# Reshaping a minibinder for hypoxanthine phosphoribosyltransferase

Our target was hypoxanthine phosphoribosyltransferase from Bdellovibrionota: MNGLKISPYISAEQIQQKVSEIAAQLSQEFRQETLVAICVLKGSIMFYSDLIRRIDGDVQCEFFGVASYHDATTSSGEVKVTLDLTRPIEGQHVLLVEDIVDTGLTLNYLKANLLARKPKSLTTVVLLEKPEALKVKCDVDHVGFKIRNDFVVGYGLDYQGLYRNLPYIALVQDLQ

Our starting point was a 76-residue minibinder: MNEELKKYFDEIEEILKGGFSTKAFNKAISIMSEVKDKFEEDEAYDYIEERAGDDKSLRNLYTAAFSWAQYLAEEQ

Backbone model:
Amino acid sequence: MNGLKISPYISAEQIQQKVSEIAAQLSQEFRQETLVAICVLKGSIMFYSDLIRRIDGDVQCEFFGVASYHDATTSSGEVKVTLDLTRPIEGQHVLLVEDIVDTGLTLNYLKANLLARKPKSLTTVVLLEKPEALKVKCDVDHVGFKIRNDFVVGYGLDYQGLYRNLPYIALVQDLQ
Amino acid sequence: MNEELKKYFDEIEEILKGGFSTKAFNKAISIMSEVKDKFEEDEAYDYIEERAGDDKSLRNLYTAAFSWAQYLAEEQ
Repeated sequence: MNGLKISPYISAEQIQQKVSEIAAQLSQEFRQETLVAICVLKGSIMFYSDLIRRIDGDVQCEFFGVASYHDATTSSGEVKVTLDLTRPIEGQHVLLVEDIVDTGLTLNYLKANLLARKPKSLTTVVLLEKPEALKVKCDVDHVGFKIRNDFVVGYGLDYQGLYRNLPYIALVQDLQ
Repeated sequence: MNEELKKYFDEIEEILKGGFSTKAFNKAISIMSEVKDKFEEDEAYDYIEERAGDDKSLRNLYTAAFSWAQYLAEEQ
């Protein structure tokens, strides 16, 4: 009736501590460099906003949107970009911020798309990785939390467009 | 020295050399899907390593694109 049965899994405090740790690593890696930070909408919005405000130095904000693939039973390989970058990234240091990597498919598409634009560097940051769910080779430079192949919501992650606004990540029980 | 793989990758390179557009990128991805359909995974990755050489960005591009195409083939 009013949605899922959920239980706290990763607290807001744990998330914020991890975000600070990753931001510190990125600040050292890109000392005296301008970063073009790309938020993959919609799920990355919470992680992105917390992360970039803790990175030392200059950050240019960009947003990227693609049509979701999770509802399709088959795919023709065609991807619709629903929101593209507003400036070229050729020669720029680019940070790609994703909320979760489970199969590796979306991230690989995004990496290939962005690398084809010839940035000076591409660094990938993902809040959650499900190592057991990977279906393809998928390299990620910074991972927040490695989790089991469980269904989660909160902190930008949704179920049917809901629960993104939780300040923590919750396990969804018995979604079956 | 795989001449058939060279043909596919020469076409991909030519498409991407003309500057970025979503249409050009999607065309290059479709060619990578043909590579996945015709060649073994290890053979394709070995060729990518040889072709990219020391160019890490190019290696990452081809690797990511081929990994994406691998998923499409498995789902089809």

The site centred on a target helix bearing Leu105, Asn108, Tyr109, Ala112 and Ala116, flanked by loops that contributed Val79, Val136 and Lys137. The binder met it mainly with helix 4, helped by Phe20 in a loop and Phe25 in helix 2. Every structure and outcome here was computed, with no binding experiment behind it.

## W68F

Should the binder carry W68F, the prediction ran, its affinity would rise sharply. In helix 4, Trp68 had rested against the target's Val79, Leu105 and Tyr109. Phe68 kept those partners and added Asn108, so the smaller ring probably settled more easily into this largely hydrophobic patch. This design became the running best.

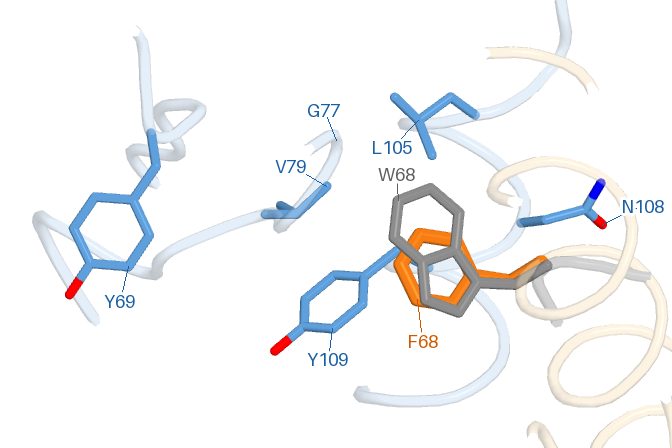
W68F, with the old side chain gray and the new one orange, among target residues in blue, including Val79, Leu105, Asn108 and Tyr109. Dashes in these pictures mark polar contacts in a single prediction; the description keeps to bonds found in a majority of the models.

## F25L and Q70I

As a result of F25L and Q70I, the binder gained predicted affinity. In helix 2, Leu25 held the target's Tyr109, Ala112 and Asn113 but let go of Ala116, while the binder's Ile29 newly reached Tyr109. In helix 4, Ile70 replaced glutamine against the target's Val136, plausibly a better hydrophobic match. Either change could have been responsible, and both were carried forward.

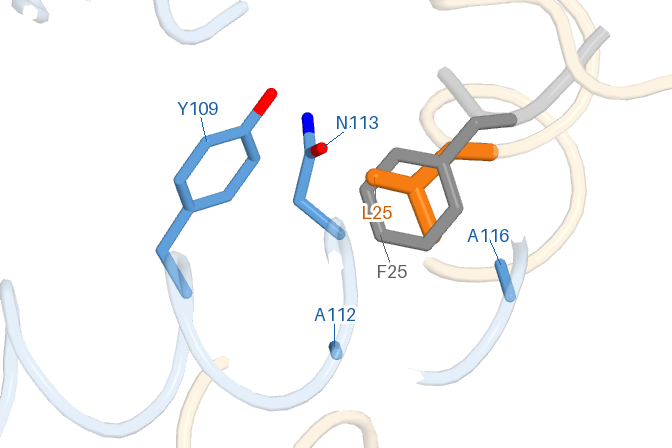
F25L beside the target's Tyr109, Ala112, Asn113 and Ala116.

## L61V

Binding after L61V was predicted to be much weaker. Leu61, in helix 4, had covered the target's Ala112, Leu115 and Ala116; with valine, the binder could not be placed reliably. Alanines barely protrude, so reaching them may take leucine's length. Leu61 stayed.

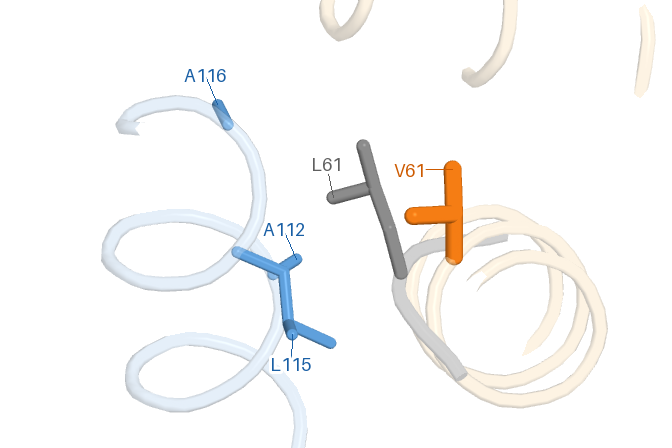
L61V opposite the target's Ala112, Leu115 and Ala116.

## K17Q

With K17Q introduced, computed affinity held roughly steady. Lys17, in helix 1, had hydrogen-bonded through its backbone to the target's Lys118, whereas Gln17 made no consistent contact. That bond apparently mattered little, and the running best was unchanged.

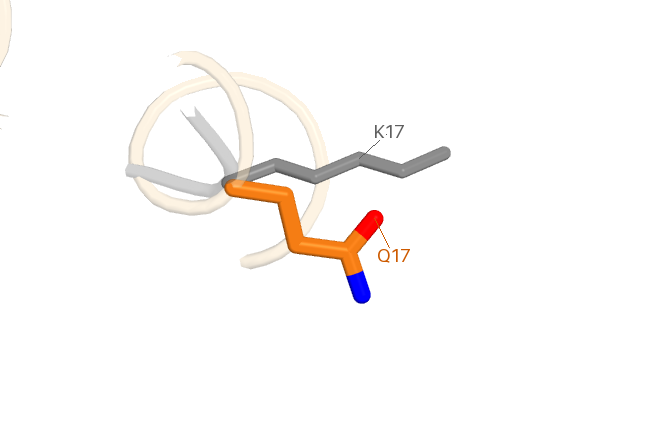
K17Q, with no target residue near enough to be drawn.

## A64V

Introducing A64V greatly lowered predicted affinity. Ala64, in helix 4, had nestled against the target's Asn108, Lys111 and Ala112, and the variant found no convincing way to dock. The helices probably approached too closely here for a branched side chain. The change was dropped.

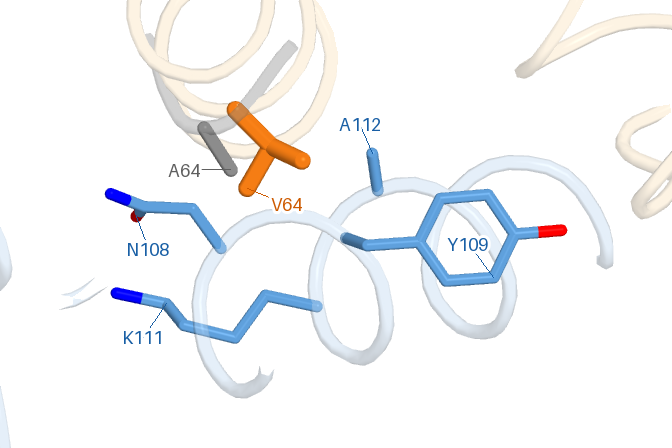
A64V laid onto the earlier design's pose, by the target's Asn108, Tyr109, Lys111 and Ala112.

## L61E

Were the binder to carry L61E, its affinity was expected to fall steeply. Leucine's contacts with the target's Ala112, Leu115 and Ala116 gave way to an uncertain placement. Glutamate has length, but burying its charge against these nonpolar residues would likely be costly. Again, Leu61 stayed.

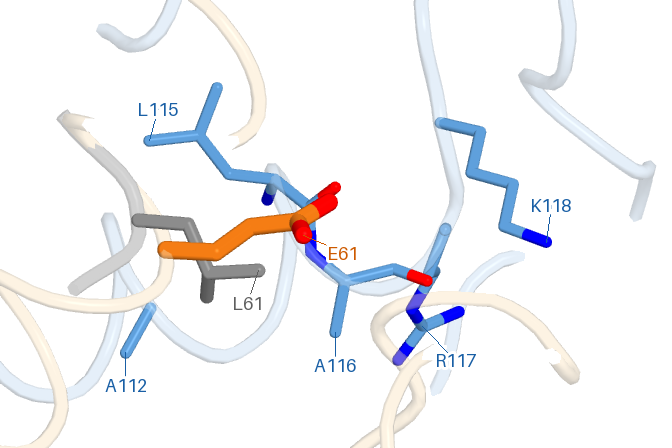
L61E laid onto the earlier design's pose, near the target's Ala112, Leu115 and Ala116.

## N26F and F68I

As a result of N26F and F68I, predicted affinity was neither appreciably gained nor lost. In helix 2, Asn26 had touched the target's Glu78, and Phe26 extended to Ser76 and Gly77 as well. Ile68 kept the target's Leu105, Asn108 and Tyr109 but lost Val79. The binder's Ile29 and Ala64 also parted from the target's Tyr109 and Lys111, respectively. Gains and losses may have cancelled, and neither change was kept.

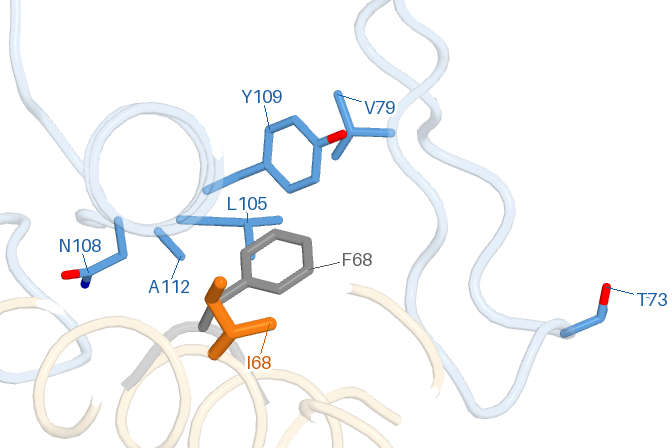
F68I with the target's Val79, Leu105, Asn108 and Tyr109.

## Y45R

Modelled binding after Y45R was far weaker. Tyr45, in helix 3, had leaned on the target's Lys137, and with arginine no dependable complex emerged. An aromatic ring can lie along a lysine, whereas another positive charge may have repelled it. The running best stood.

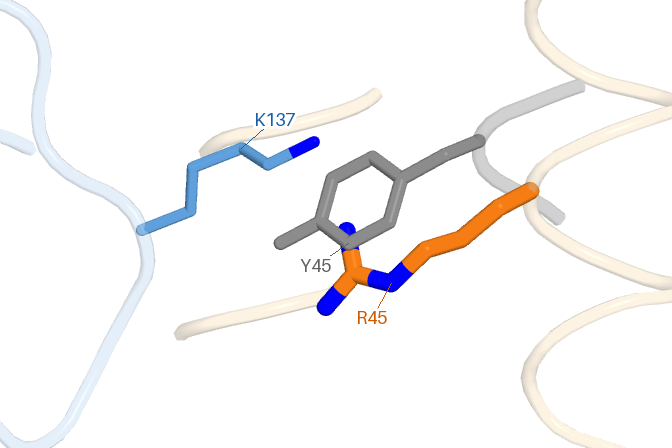
Y45R next to the target's Lys137.

## I29Y and L72S

With I29Y and L72S introduced, predicted affinity fell sharply. Tyr29 kept the target's Tyr109 and added Ala112, but the binder's Leu25 lost both, suggesting crowding. In helix 4, Leu72 had met the target's Tyr69 and Thr73, while Ser72 merely grazed Leu105. The binder's Phe68 also lost the target's Val79. The blame could not be divided, and both changes were discarded.

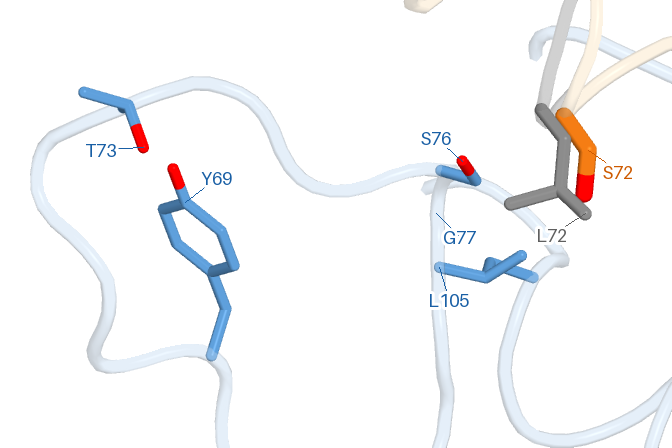
L72S near the target's Tyr69, Thr73 and Leu105.

## L25F and S67G

Introducing L25F and S67G lowered computed affinity a great deal. Phe25 kept the target's Tyr109 but traded Ala112 and Asn113 for Val79. In helix 4, Ser67 had touched the target's Val136 and hydrogen-bonded to the Lys137 backbone; glycine only brushed Leu105 and Val136.

The whole binder shifted. Its Thr22 and Asn26 gained hydrogen bonds, but its Ile29 left the target's Tyr109 and its Leu61 left Ala112. The new bonds apparently could not repay what was lost, and neither change survived.

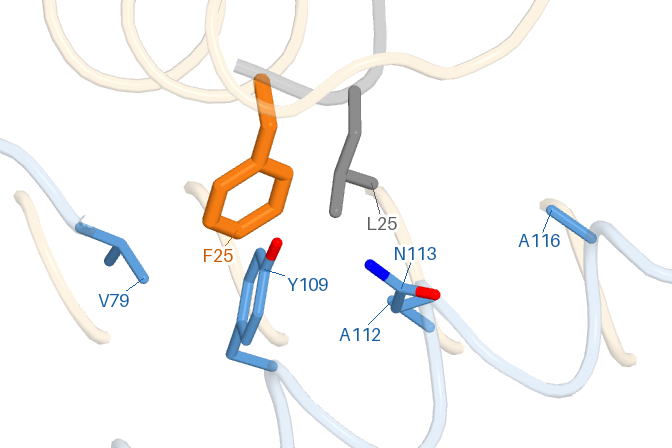
L25F among the target's Val79, Tyr109, Ala112 and Asn113.

## S67T and Y71W

Should the binder carry S67T and Y71W, the forecast was a large fall in affinity. In helix 4, Trp71 kept tyrosine's target partners: Tyr69, Thr103, Leu105, Lys135 and Val136. Thr67 still touched Val136 but hydrogen-bonded to the target's Asn108 instead of the Lys137 backbone, and the binder's Thr63 lost Lys137 too. A loosened hold on that loop might explain the result, though tryptophan's bulk could also have contributed. Both changes were set aside.

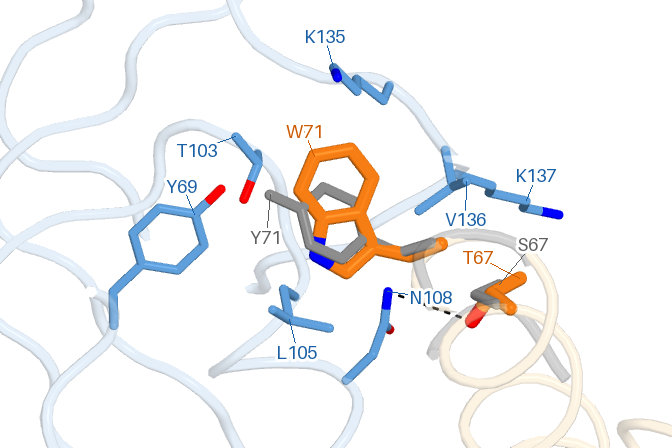
Y71W and S67T with the target's Leu105, Asn108, Val136 and Lys137.

## Y71N

As a result of Y71N, modelled affinity was gained. Asn71 gave up the target's Tyr69 and Lys135, stayed against Leu105 and Val136, and hydrogen-bonded to Asn108 and the Thr103 backbone. The binder's Leu72 now reached Leu105, although its Ala64 lost Asn108 and its Ser67 lost Val136. A short amide seemed to suit these polar groups better than a broad ring. This became the running best.

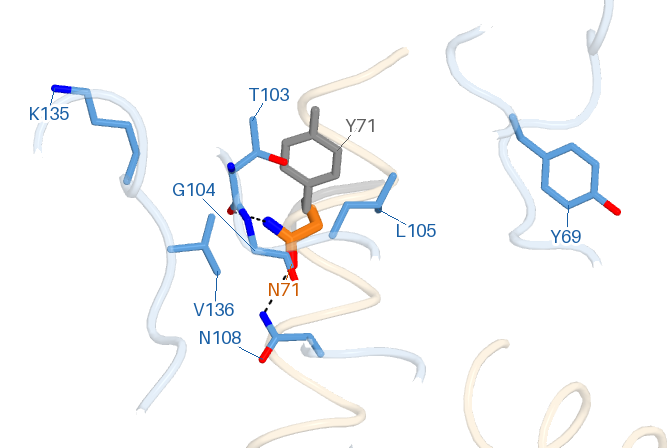
Y71N beside the target's Thr103, Leu105, Asn108 and Val136.

## A64V and L72I

Binding after A64V and L72I was computed to be much weaker. Ala64 had sat against the target's Lys111 and Ala112, and Leu72 against Leu105; now the binder had no trustworthy position. A64V alone had done similar damage earlier, so this told us little about Ile72. Neither was adopted.

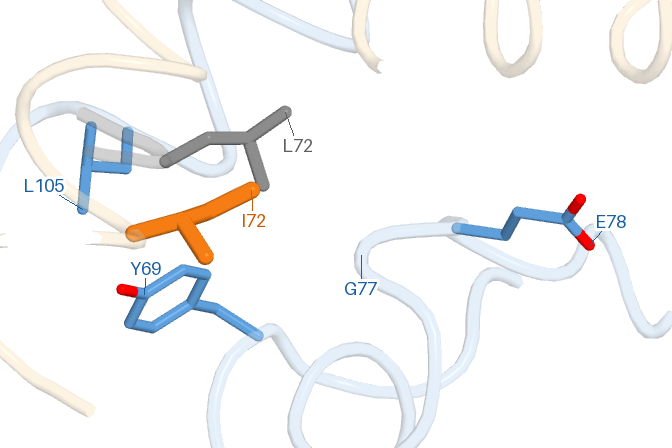
L72I near the target's Tyr69, Gly77, Glu78 and Leu105.

## L25W and N71W

With L25W and N71W introduced, expected affinity plunged. Leu25 had fitted against the target's Tyr109, Ala112 and Asn113, and Asn71 had bonded to Thr103 and Asn108. Tryptophan may have been too large at either position, but the complex was too uncertain for contacts to tell us. The running best remained.

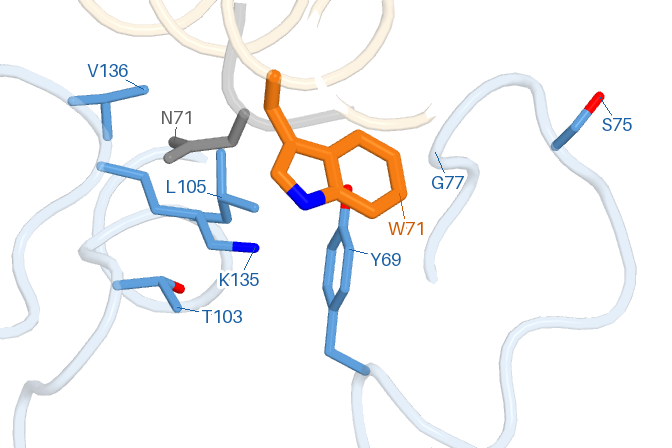
N71W among the target's Thr103, Leu105, Lys135 and Val136.

## S57L and L61N

Introducing S57L and L61N severely lowered predicted affinity. In helix 4, Ser57 had only skimmed the target's Leu115, while Leu61 had spanned Ala112, Leu115 and Ala116. The variant took up no clear binding arrangement. Losing leucine was the likely cause, given the other changes at position 61, though S57L was never tested alone. Both were dropped.

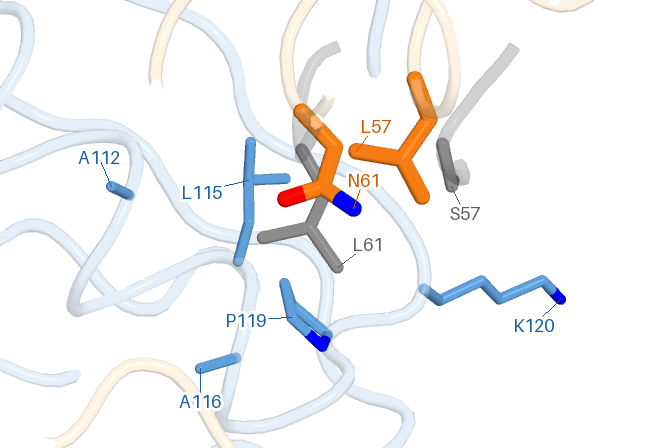
L61N and S57L facing the target's Ala112, Leu115 and Ala116.

## W68F, F25L, Q70I and Y71N together

The overall best design carried these four changes. Its interface was modelled with confidence, and it was predicted to bind far better than the start.

Its sequence was: MNEELKKYFDEIEEILKGGFSTKALNKAISIMSEVKDKFEEDEAYDYIEERAGDDKSLRNLYTAAFSFAINLAEEQ

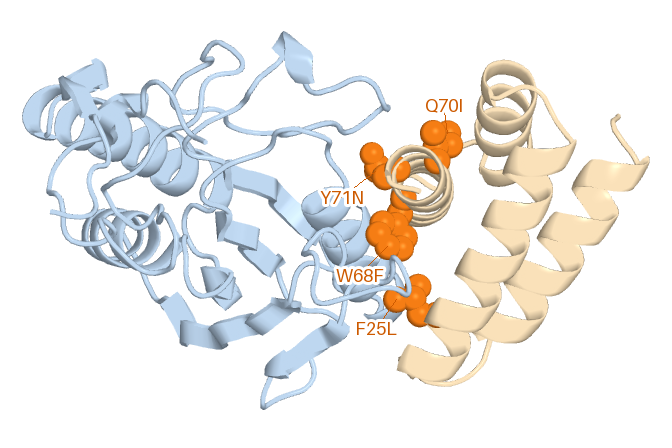
The whole final complex, with the target pale blue, the binder pale orange and the side chains that differ from the start as orange spheres.

So what did this target want? Along its helix, the predictions favored hydrophobic binder residues of well-matched size: leucine at 61, a small alanine at 64, and phenylalanine rather than tryptophan at 68, where isoleucine was tolerated alongside N26F. The binder's Phe20, Leu25 and Ile29 completed that face.

Toward the target's loops, they favored compact polar residues able to bond to backbone, namely the binder's Ser67 and Asn71, with its Ile70 against Val136 and its Tyr45 against Lys137. They argued against a shorter or polar residue at 61, branching at 64 and arginine at 45. Less certainly, because those changes came in pairs, they also disfavored large rings at 25 and 29, tryptophan at 71, serine at 72 and replacing Ser67.